Scientist: The starting design is a 64-residue minibinder against a small metal-binding protein from Methylococcales. How does it sit on its target?

Target: MNIIKKTALACFMAMSLGASTFAVAEEAAKGAVSDTAATIAHVEKALEEVNKSDFSAARLHLKAARTASEKISGHDAIVKQANDNVVQGQISANKGDVQKSASELQKALDLYKSL

Starting design: SRIEALREMADFVIGGKAGAETVESALEIILKYRKSAPESEESEVQYLKRRLMGYLDDVMEAAQ

Computed backbone of the complex, before any changes:
């Protein structure tokens, strides 16, 4: 791992010591951004798009989130529940139900961040 | 049994090339069932969910 061993990511994780699983996952850096971190980023972006009623953009991010979440190892029960919330959020968004979608995506986000 | 009915539903929806709204309804049924399904059925419930989601993604992408 060449330039991707960037000290900046390692420093970010060190500053977040004892914080969240997200901070630990960031050590995986660049082409090695953790699957949990990638999942969280996509769900956050999708939530943003849902609140703007851009359901096409939200759907693309939610598909990416589901794909990334399949690579998360361990914590199968939590990951499965979070993924179910993502799916329900996508379905609700497709129906134009912004509040239901946002609620489900926030639940998914909380679960992924608890990893 | 309920899991067999869900399997038949998924087969019918996908084999019948149902539109996105029908697939979404089938997915909601699966998600609701998972909340109370016995652990012995978890692998099949997950399989049916993944199968329907894959089909939904294909339908939505074809519509773009």
């Amino acid at each position: 791992m060449n330039i991707i061993k960037k000290t900046a990511l390692a420093c970010f994780m060190a500053m977040s010591l004892g914080a969240s699983t997200f901070a630990v996952a960031e050590e995986a850096a660049k082409g090695a951004v953790s699957d949990t971190a990638a999942t969280i980023a996509h769900v956050e972006k999708a939530l943003e798009e849902v609140n703007k009623s851009d359901f096409s953009a939200a759907r693309l991010h939610l598909k990416a989130a589901r794909t990334a979440s399949e690579k998360i190892s361990g914590h199968d029960a939590i990951v499965k529940q979070a993924n179910d919330n993502v799916v329900q959020g996508q379905i609700s968004a497709n129906k134009g139900d912004v509040q239901k979608s946002a609620s489900e995506l926030q639940k998914a986000l909380d679960l992924y961040k608890s990893l | 049994s309920r899991i067999e009915a869900l399997r038949e539903m998924a087969d019918f929806v996908i084999g019948g090339k149902a539109g996105a709204e029908t697939v979404e309804s089938a997915l909601e049924i699966i998600l609701k069932y998972r909340k109370s399904a016995p652990e012995s059925e978890e692998s099949e419930v997950q399989y049916l969910k993944r199968r329907l989601m894959g089909y939904l993604d294909d339908v939505m992408e074809a519509a773009q």

Colleague: Every structure and outcome here is a computational prediction, not an assay result. The binder lays its second and third helices against a helical face of the target. From helix 2, Glu24, Leu27 and Glu28 surround target Ile91, while Leu31 covers target Val87 alongside Met53 from helix 3. Salt bridges flank this nonpolar patch: binder Arg34 and Lys49 pair with target Asp84, and binder Asp57 and Glu61 with target Arg66 and Lys63, respectively. This design is the baseline until a mutant beats it.

Scientist: Would G16N, E21D and M60V together make the binder better?

Colleague: Probably not; it looks unchanged, so the baseline stays. Binder positions 16 and 21, in helices 1 and 2, have no lasting contact with the target before or after. At position 60 in helix 3, valine rests against target Arg59 as methionine does, suggesting that a shorter side chain suffices.

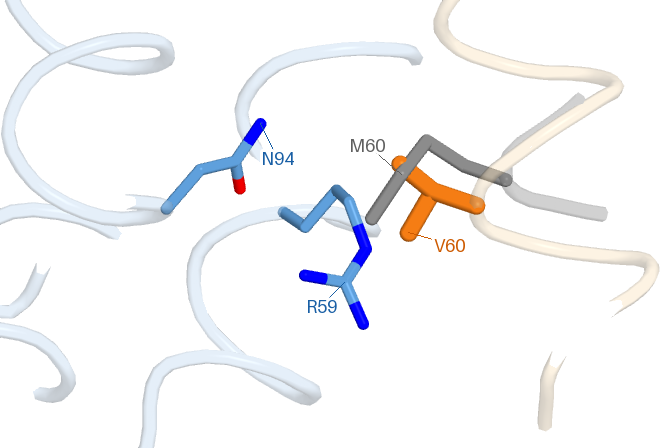
M60V is shown near target Arg59 and Asn94, with the old side chain gray, the new one orange and target residues blue. In every panel, a dashed line is a polar contact in that particular model; some don't hold up in repeat predictions, and the text doesn't count them.

Scientist: Hypothetically, would E24V with M53K make binding worse or better?

Colleague: Far worse, by prediction, with no reliable placement on the target. Valine cannot make the hydrogen bond from binder Glu24 to target Asn94. Lysine would put a positive charge where binder Met53 lies against target Arg66 and Val87, plausibly suiting neither. Either mutation could be responsible.

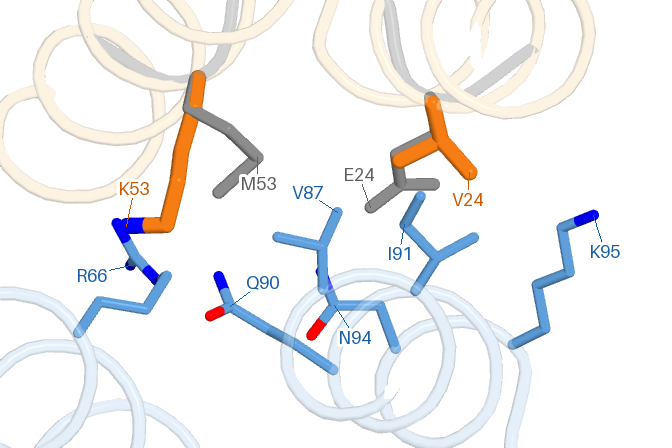
E24V and M53K are overlaid on the baseline pose near target Arg66, Val87, Ile91 and Asn94.

Scientist: Does combining L31Y, M53Y and M60D make the binder stick better?

Colleague: No, predicted binding is much worse, and no convincing complex forms. Binder Leu31 fits against target Asp84, Val87 and Gln88, and binder Met53 shares that valine, so two tyrosines may crowd the patch. Aspartate also replaces the methionine lying along target Arg59. The effects cannot be separated.

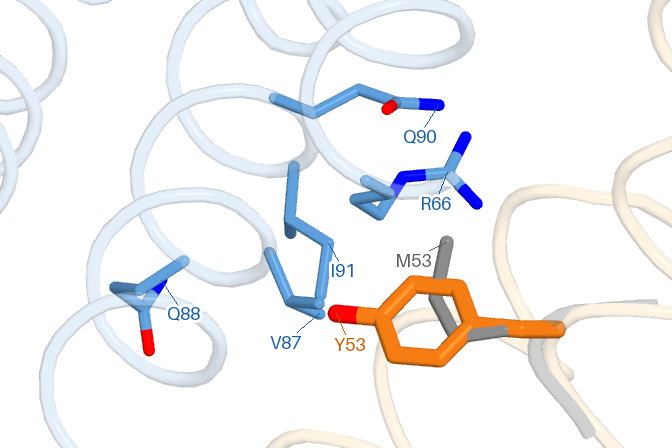
M53Y is overlaid on the baseline pose near target Arg66, Val87 and Gln90.

Scientist: How would you classify the effect of K49N on binding: increased, decreased or unchanged?

Colleague: Decreased, in the prediction. Binder Lys49, in helix 3, makes a hydrogen bond to target Asn83 and a salt bridge to target Asp84. The shorter, neutral asparagine manages only a hydrogen bond to that aspartate, so lysine's reach and charge probably matter.

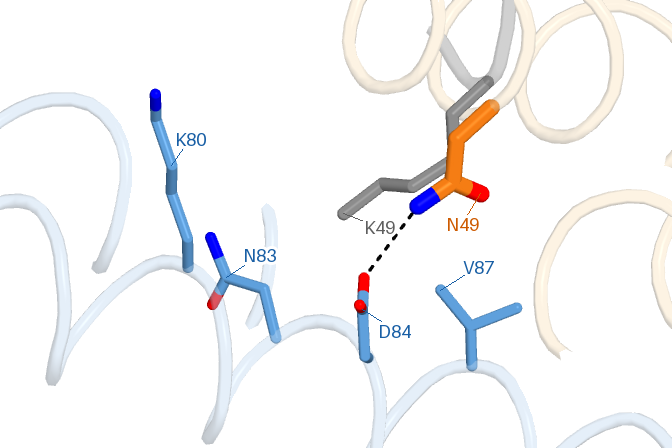
K49N is shown with target Lys80, Asn83, Asp84 and Val87.

Scientist: What is the expected affinity change for the M53I mutant?

Colleague: An increase is expected, and this becomes the baseline. Binder Met53 touches target Arg66 and Val87, while isoleucine holds steadily only to the arginine, so the contacts don't explain the gain. Perhaps the stiffer, branched side chain gives up less freedom on binding.

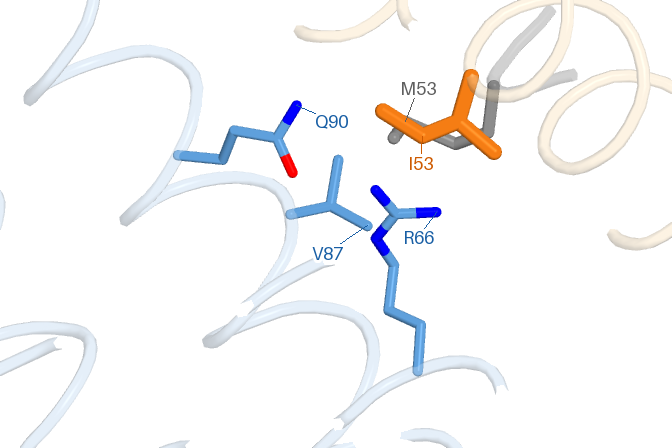
M53I is shown with target Arg66, Val87 and Gln90.

Scientist: Would adding E28P and E42G make the binder better?

Colleague: Probably not; it looks far worse, and the binder shifts. Binder Glu28 reaches target Gln88, Ile91 and Lys95, and binder Glu42 pairs with target Lys80. Neither replacement keeps a stable contact, and binder Leu31 leaves target Gln88. Proline and glycine both tend to destabilize helices, which may add to the damage.

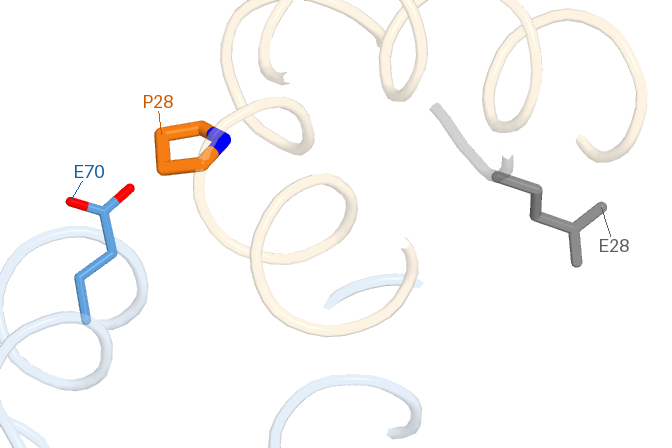
E28P is shown with target Glu70, the old binder overlaid on the new pose.

Scientist: Would E42Q alone make binding worse or better?

Colleague: Neither, by prediction, so it is not carried forward. Glutamine at this helix 3 position gives up the salt bridge to target Lys80 and finds no steady partner. That charge pair appears dispensable, perhaps because water competes well for it.

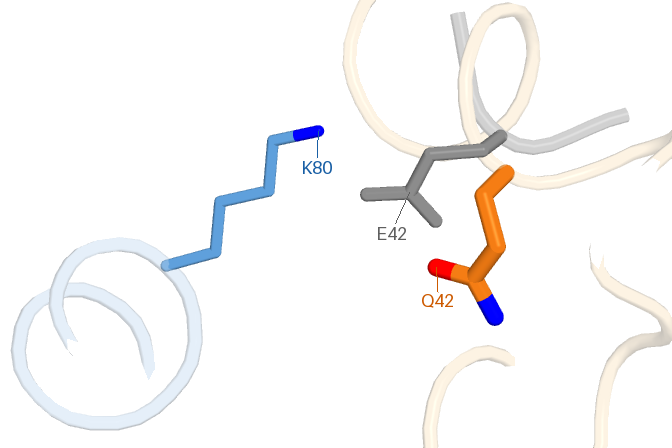
E42Q is shown with target Lys80.

Scientist: Does the mutant with E24L, D57Q and M60Y stick better?

Colleague: No, modelled binding is far worse, with no dependable pose. Binder Asp57 leans on target Lys63, pairs with target Arg66 and, in this baseline, hydrogen-bonds to target Gln90. Glutamine removes its charge, leucine cannot hydrogen-bond to target Asn94, and tyrosine adds bulk beside target Arg59. Any of these could contribute.

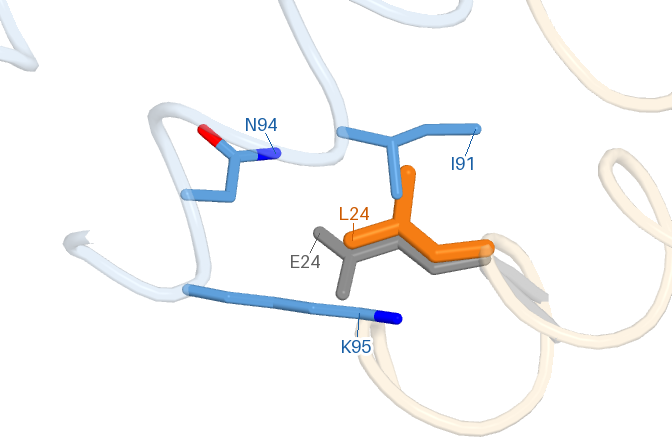
E24L is overlaid on the baseline pose near target Ile91, Asn94 and Lys95.

Scientist: With E28H and K49Q, is binding increased, decreased or unchanged?

Colleague: Sharply decreased, the prediction says. Binder His28 only grazes target Gln88, losing glutamate's hold on target Ile91 and Lys95. Binder Gln49 hydrogen-bonds to target Asn83 and Asp84 but, like asparagine, offers no salt bridge. Target Lys80 also loses its packing with binder Gln46 and sits near binder Arg34, whose like charge may repel it.

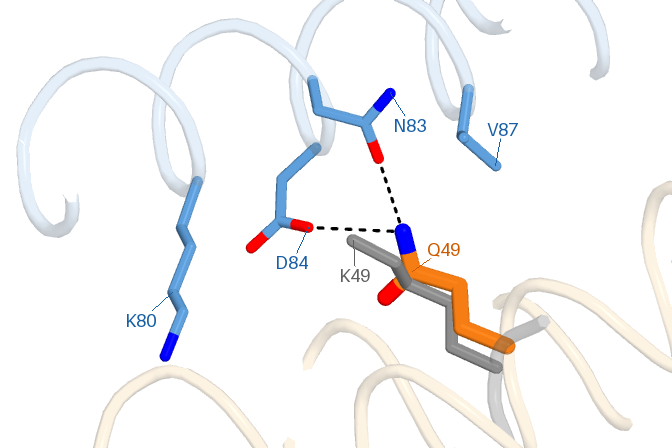
K49Q is shown with target Lys80, Asn83, Asp84 and Val87.

Scientist: What affinity change is expected from L56K, D57N and E61G?

Colleague: A large predicted decrease, and the binder finds no clear seat. These helix 3 mutations remove the acidic partners of target Arg66 and Lys63, and add a lysine where binder Leu56 brushes target Gln90 and Asn94. Together they make this stretch more positive, probably a poor match for the basic surface opposite.

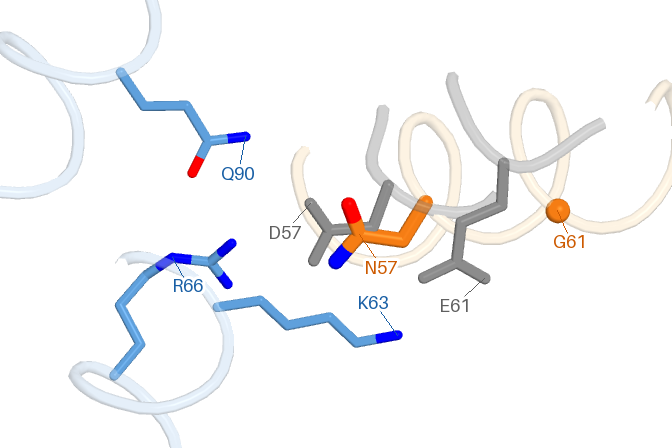
D57N and E61G are overlaid on the baseline pose near target Lys63, Arg66 and Gln90.

Scientist: Would E28H, R34S and I53E make the binder better?

Colleague: Probably not; it looks much worse. Binder His28 touches target Ile91 but lacks glutamate's bonds to target Gln88 and Lys95. Binder Ser34, in helix 2, trades arginine's salt bridge with target Asp84 for hydrogen bonds to target Lys80. Binder Glu53 gains a salt bridge to target Arg66, yet lies against nonpolar target Val87, where shielding a charge from water may be costly.

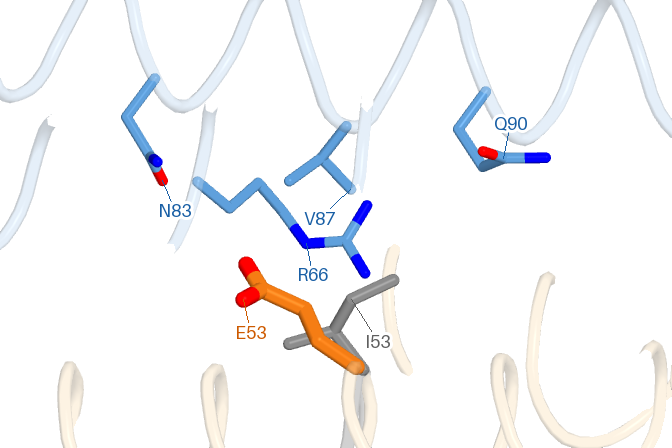
I53E is shown with target Arg66, Asn83, Val87 and Gln90.

Scientist: Hypothetically, would E24I, S25R and Y47D make binding worse or better?

Colleague: Better, by prediction, and all three join M53I in the baseline. Binder Ile24 gives up the hydrogen bond to target Asn94 but nestles against target Ile91, Asn94 and now Lys95. Binder positions 25 and 47, in helices 2 and 3, have no steady target contact either way. Elsewhere, binder Glu42, Lys49 and Ile53 gain packing on target Lys80, Val87 and Gln90, respectively, while binder Glu28 lets go of target Gln88 and Ile91. Better nonpolar coverage is a plausible reason, but no single mutation can take the credit, and the mutants carrying E24V or E24L, with different companions, fare badly.

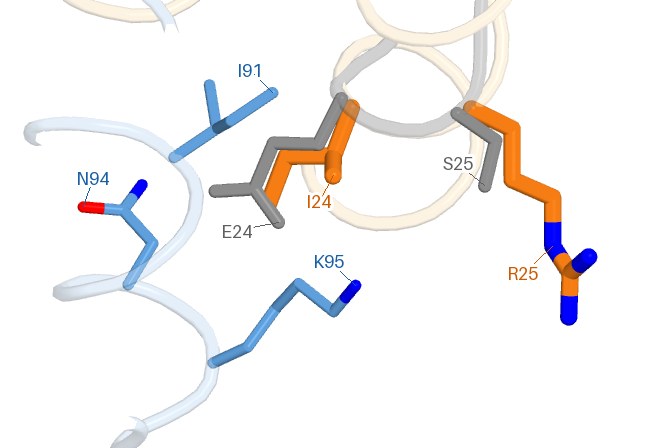
E24I and S25R are shown with target Ile91, Asn94 and Lys95.

Scientist: Does E28L with L31S make the binder stick better?

Colleague: No, predicted binding falls steeply, leaving no trustworthy pose. Leucine cannot replace the salt bridge from binder Glu28 to target Lys95. Small, polar serine would probably leave a gap where binder Leu31 covers target Asp84, Val87 and Gln88. Which loss matters more is unresolved.

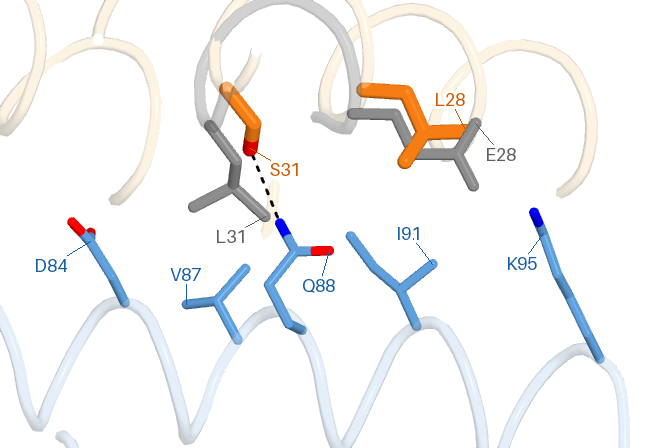
L31S and E28L are shown with target Asp84, Val87, Gln88, Ile91 and Lys95.

Scientist: How would you classify the effect of D57E on binding?

Colleague: Greatly decreased, in the prediction. Glutamate keeps aspartate's packing on target Lys63 and its salt bridge to target Arg66, but loses the hydrogen bond to target Gln90. Two other contacts of this baseline also go: binder Ile53 with target Val87, and binder Glu61 with target Arg59. The charge is the same, so the extra length probably upsets a close fit.

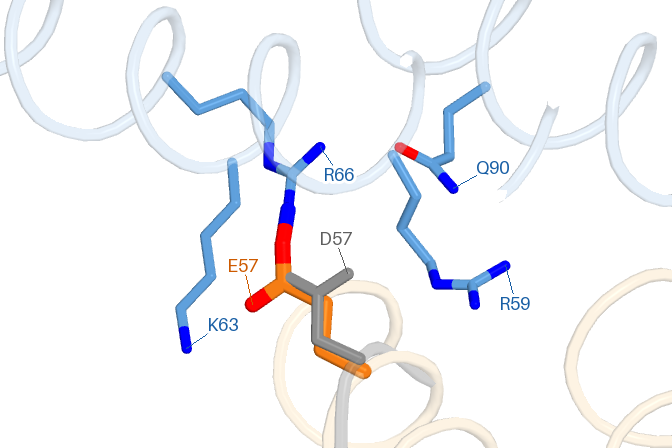
D57E is shown with target Arg59, Lys63, Arg66 and Gln90.

Scientist: What is the expected affinity change for R50N with I53E?

Colleague: A large decrease is expected. Binder Arg50, in helix 3, only skims target Glu70 in this baseline, and asparagine makes no lasting contact. Binder Ile53 lies against target Arg66, Val87 and Gln90; glutamate pairs with the arginine and touches the valine but leaves the glutamine. Binder Glu61 also loses its bridge to target Arg59. Both mutants carrying I53E do poorly, hinting that the site prefers a nonpolar residue, though neither isolates it.

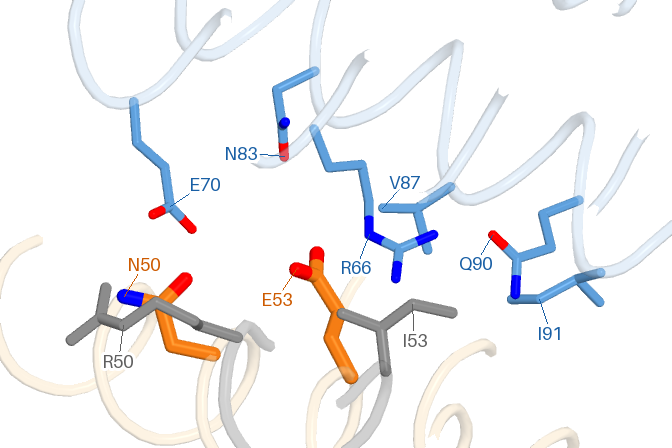
I53E and R50N are shown with target Arg66, Glu70, Val87 and Gln90.

Scientist: Would I24V and L27P make the binder better?

Colleague: Probably not; it looks worse. The smaller binder Val24 loses isoleucine's packing on target Ile91, Asn94 and Lys95. Binder Leu27 rests on target Ile91, whereas proline merely brushes it and target Val87, and may distort helix 2. New contacts elsewhere, including binder Glu28 on target Ile91, apparently do not compensate.

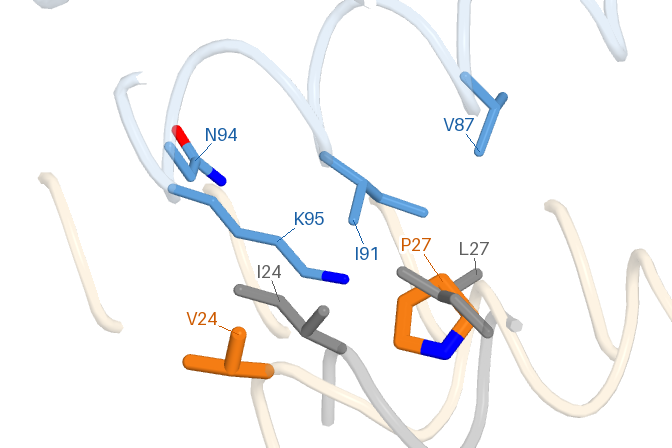
I24V and L27P are shown with target Val87, Ile91, Asn94 and Lys95.

Scientist: Would E8R with G54N make binding worse or better?

Colleague: Better, by prediction, and both enter the baseline. Binder position 8, in helix 1, has no stable target contact as either residue. Nor does binder Gly54 in helix 3, but asparagine there hydrogen-bonds to target Arg66. Target Arg59 also gains a salt bridge from binder Asp57 and packing from binder Glu61. Fuller engagement of this basic patch may explain the gain, although an indirect effect of E8R cannot be excluded.

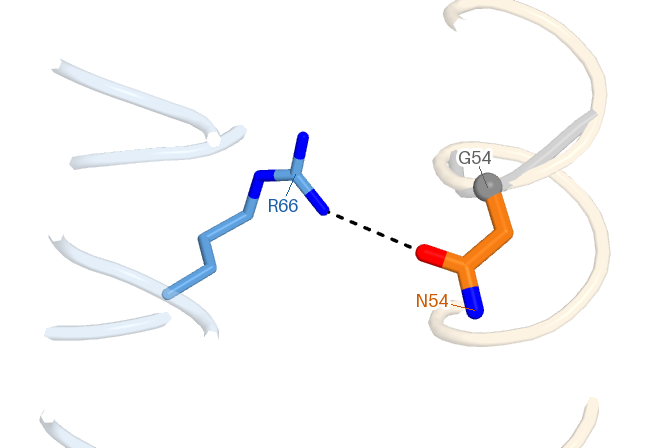
G54N is shown with target Arg66.

Scientist: Which design is best overall?

Colleague: The one carrying E8R, E24I, S25R, Y47D, M53I and G54N. It is predicted to bind far better than the start, and its interface is modelled with confidence.

Final design: SRIEALRRMADFVIGGKAGAETVIRALEIILKYRKSAPESEESEVQDLKRRLINYLDDVMEAAQ

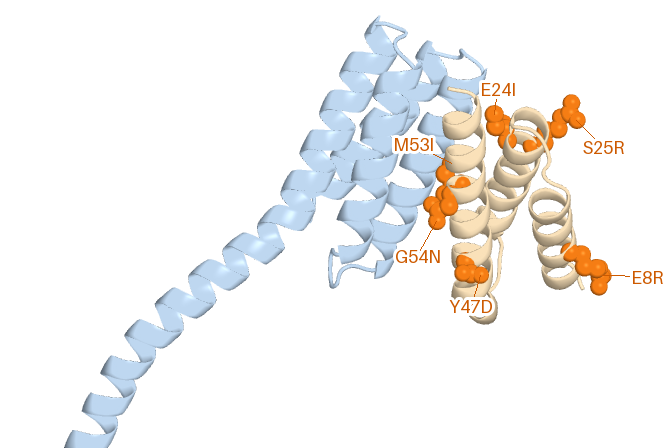
The final complex is shown with the target pale blue, the binder pale orange and side chains that differ from the start as orange spheres.

Scientist: So what does this target want from a binder?

Colleague: The predictions favor aliphatic side chains over target Val87 and Ile91, supplied by binder Ile24, Leu27, Leu31 and Ile53. Of these, only isoleucine at 53 shows its benefit in isolation.

Around that patch, they favor complementary charges of suitable length. Binder Arg34 and Lys49 meet target Asp84, and binder Glu28 meets target Lys95. The target's Arg59, Lys63 and Arg66 suit binder Asp57 and Glu61, with binder Asn54 adding a hydrogen bond. Binder positions 42 and 60 look more forgiving, accepting glutamine and valine, respectively.

The clearest things to avoid in the binder are lengthening Asp57 to glutamate and swapping Lys49 for a short, neutral residue. On the weaker evidence of combined mutations, the predictions also disfavor proline in helix 2, charged or aromatic residues at 53, tyrosine or serine at 31, and removing the acids at 28, 57 and 61.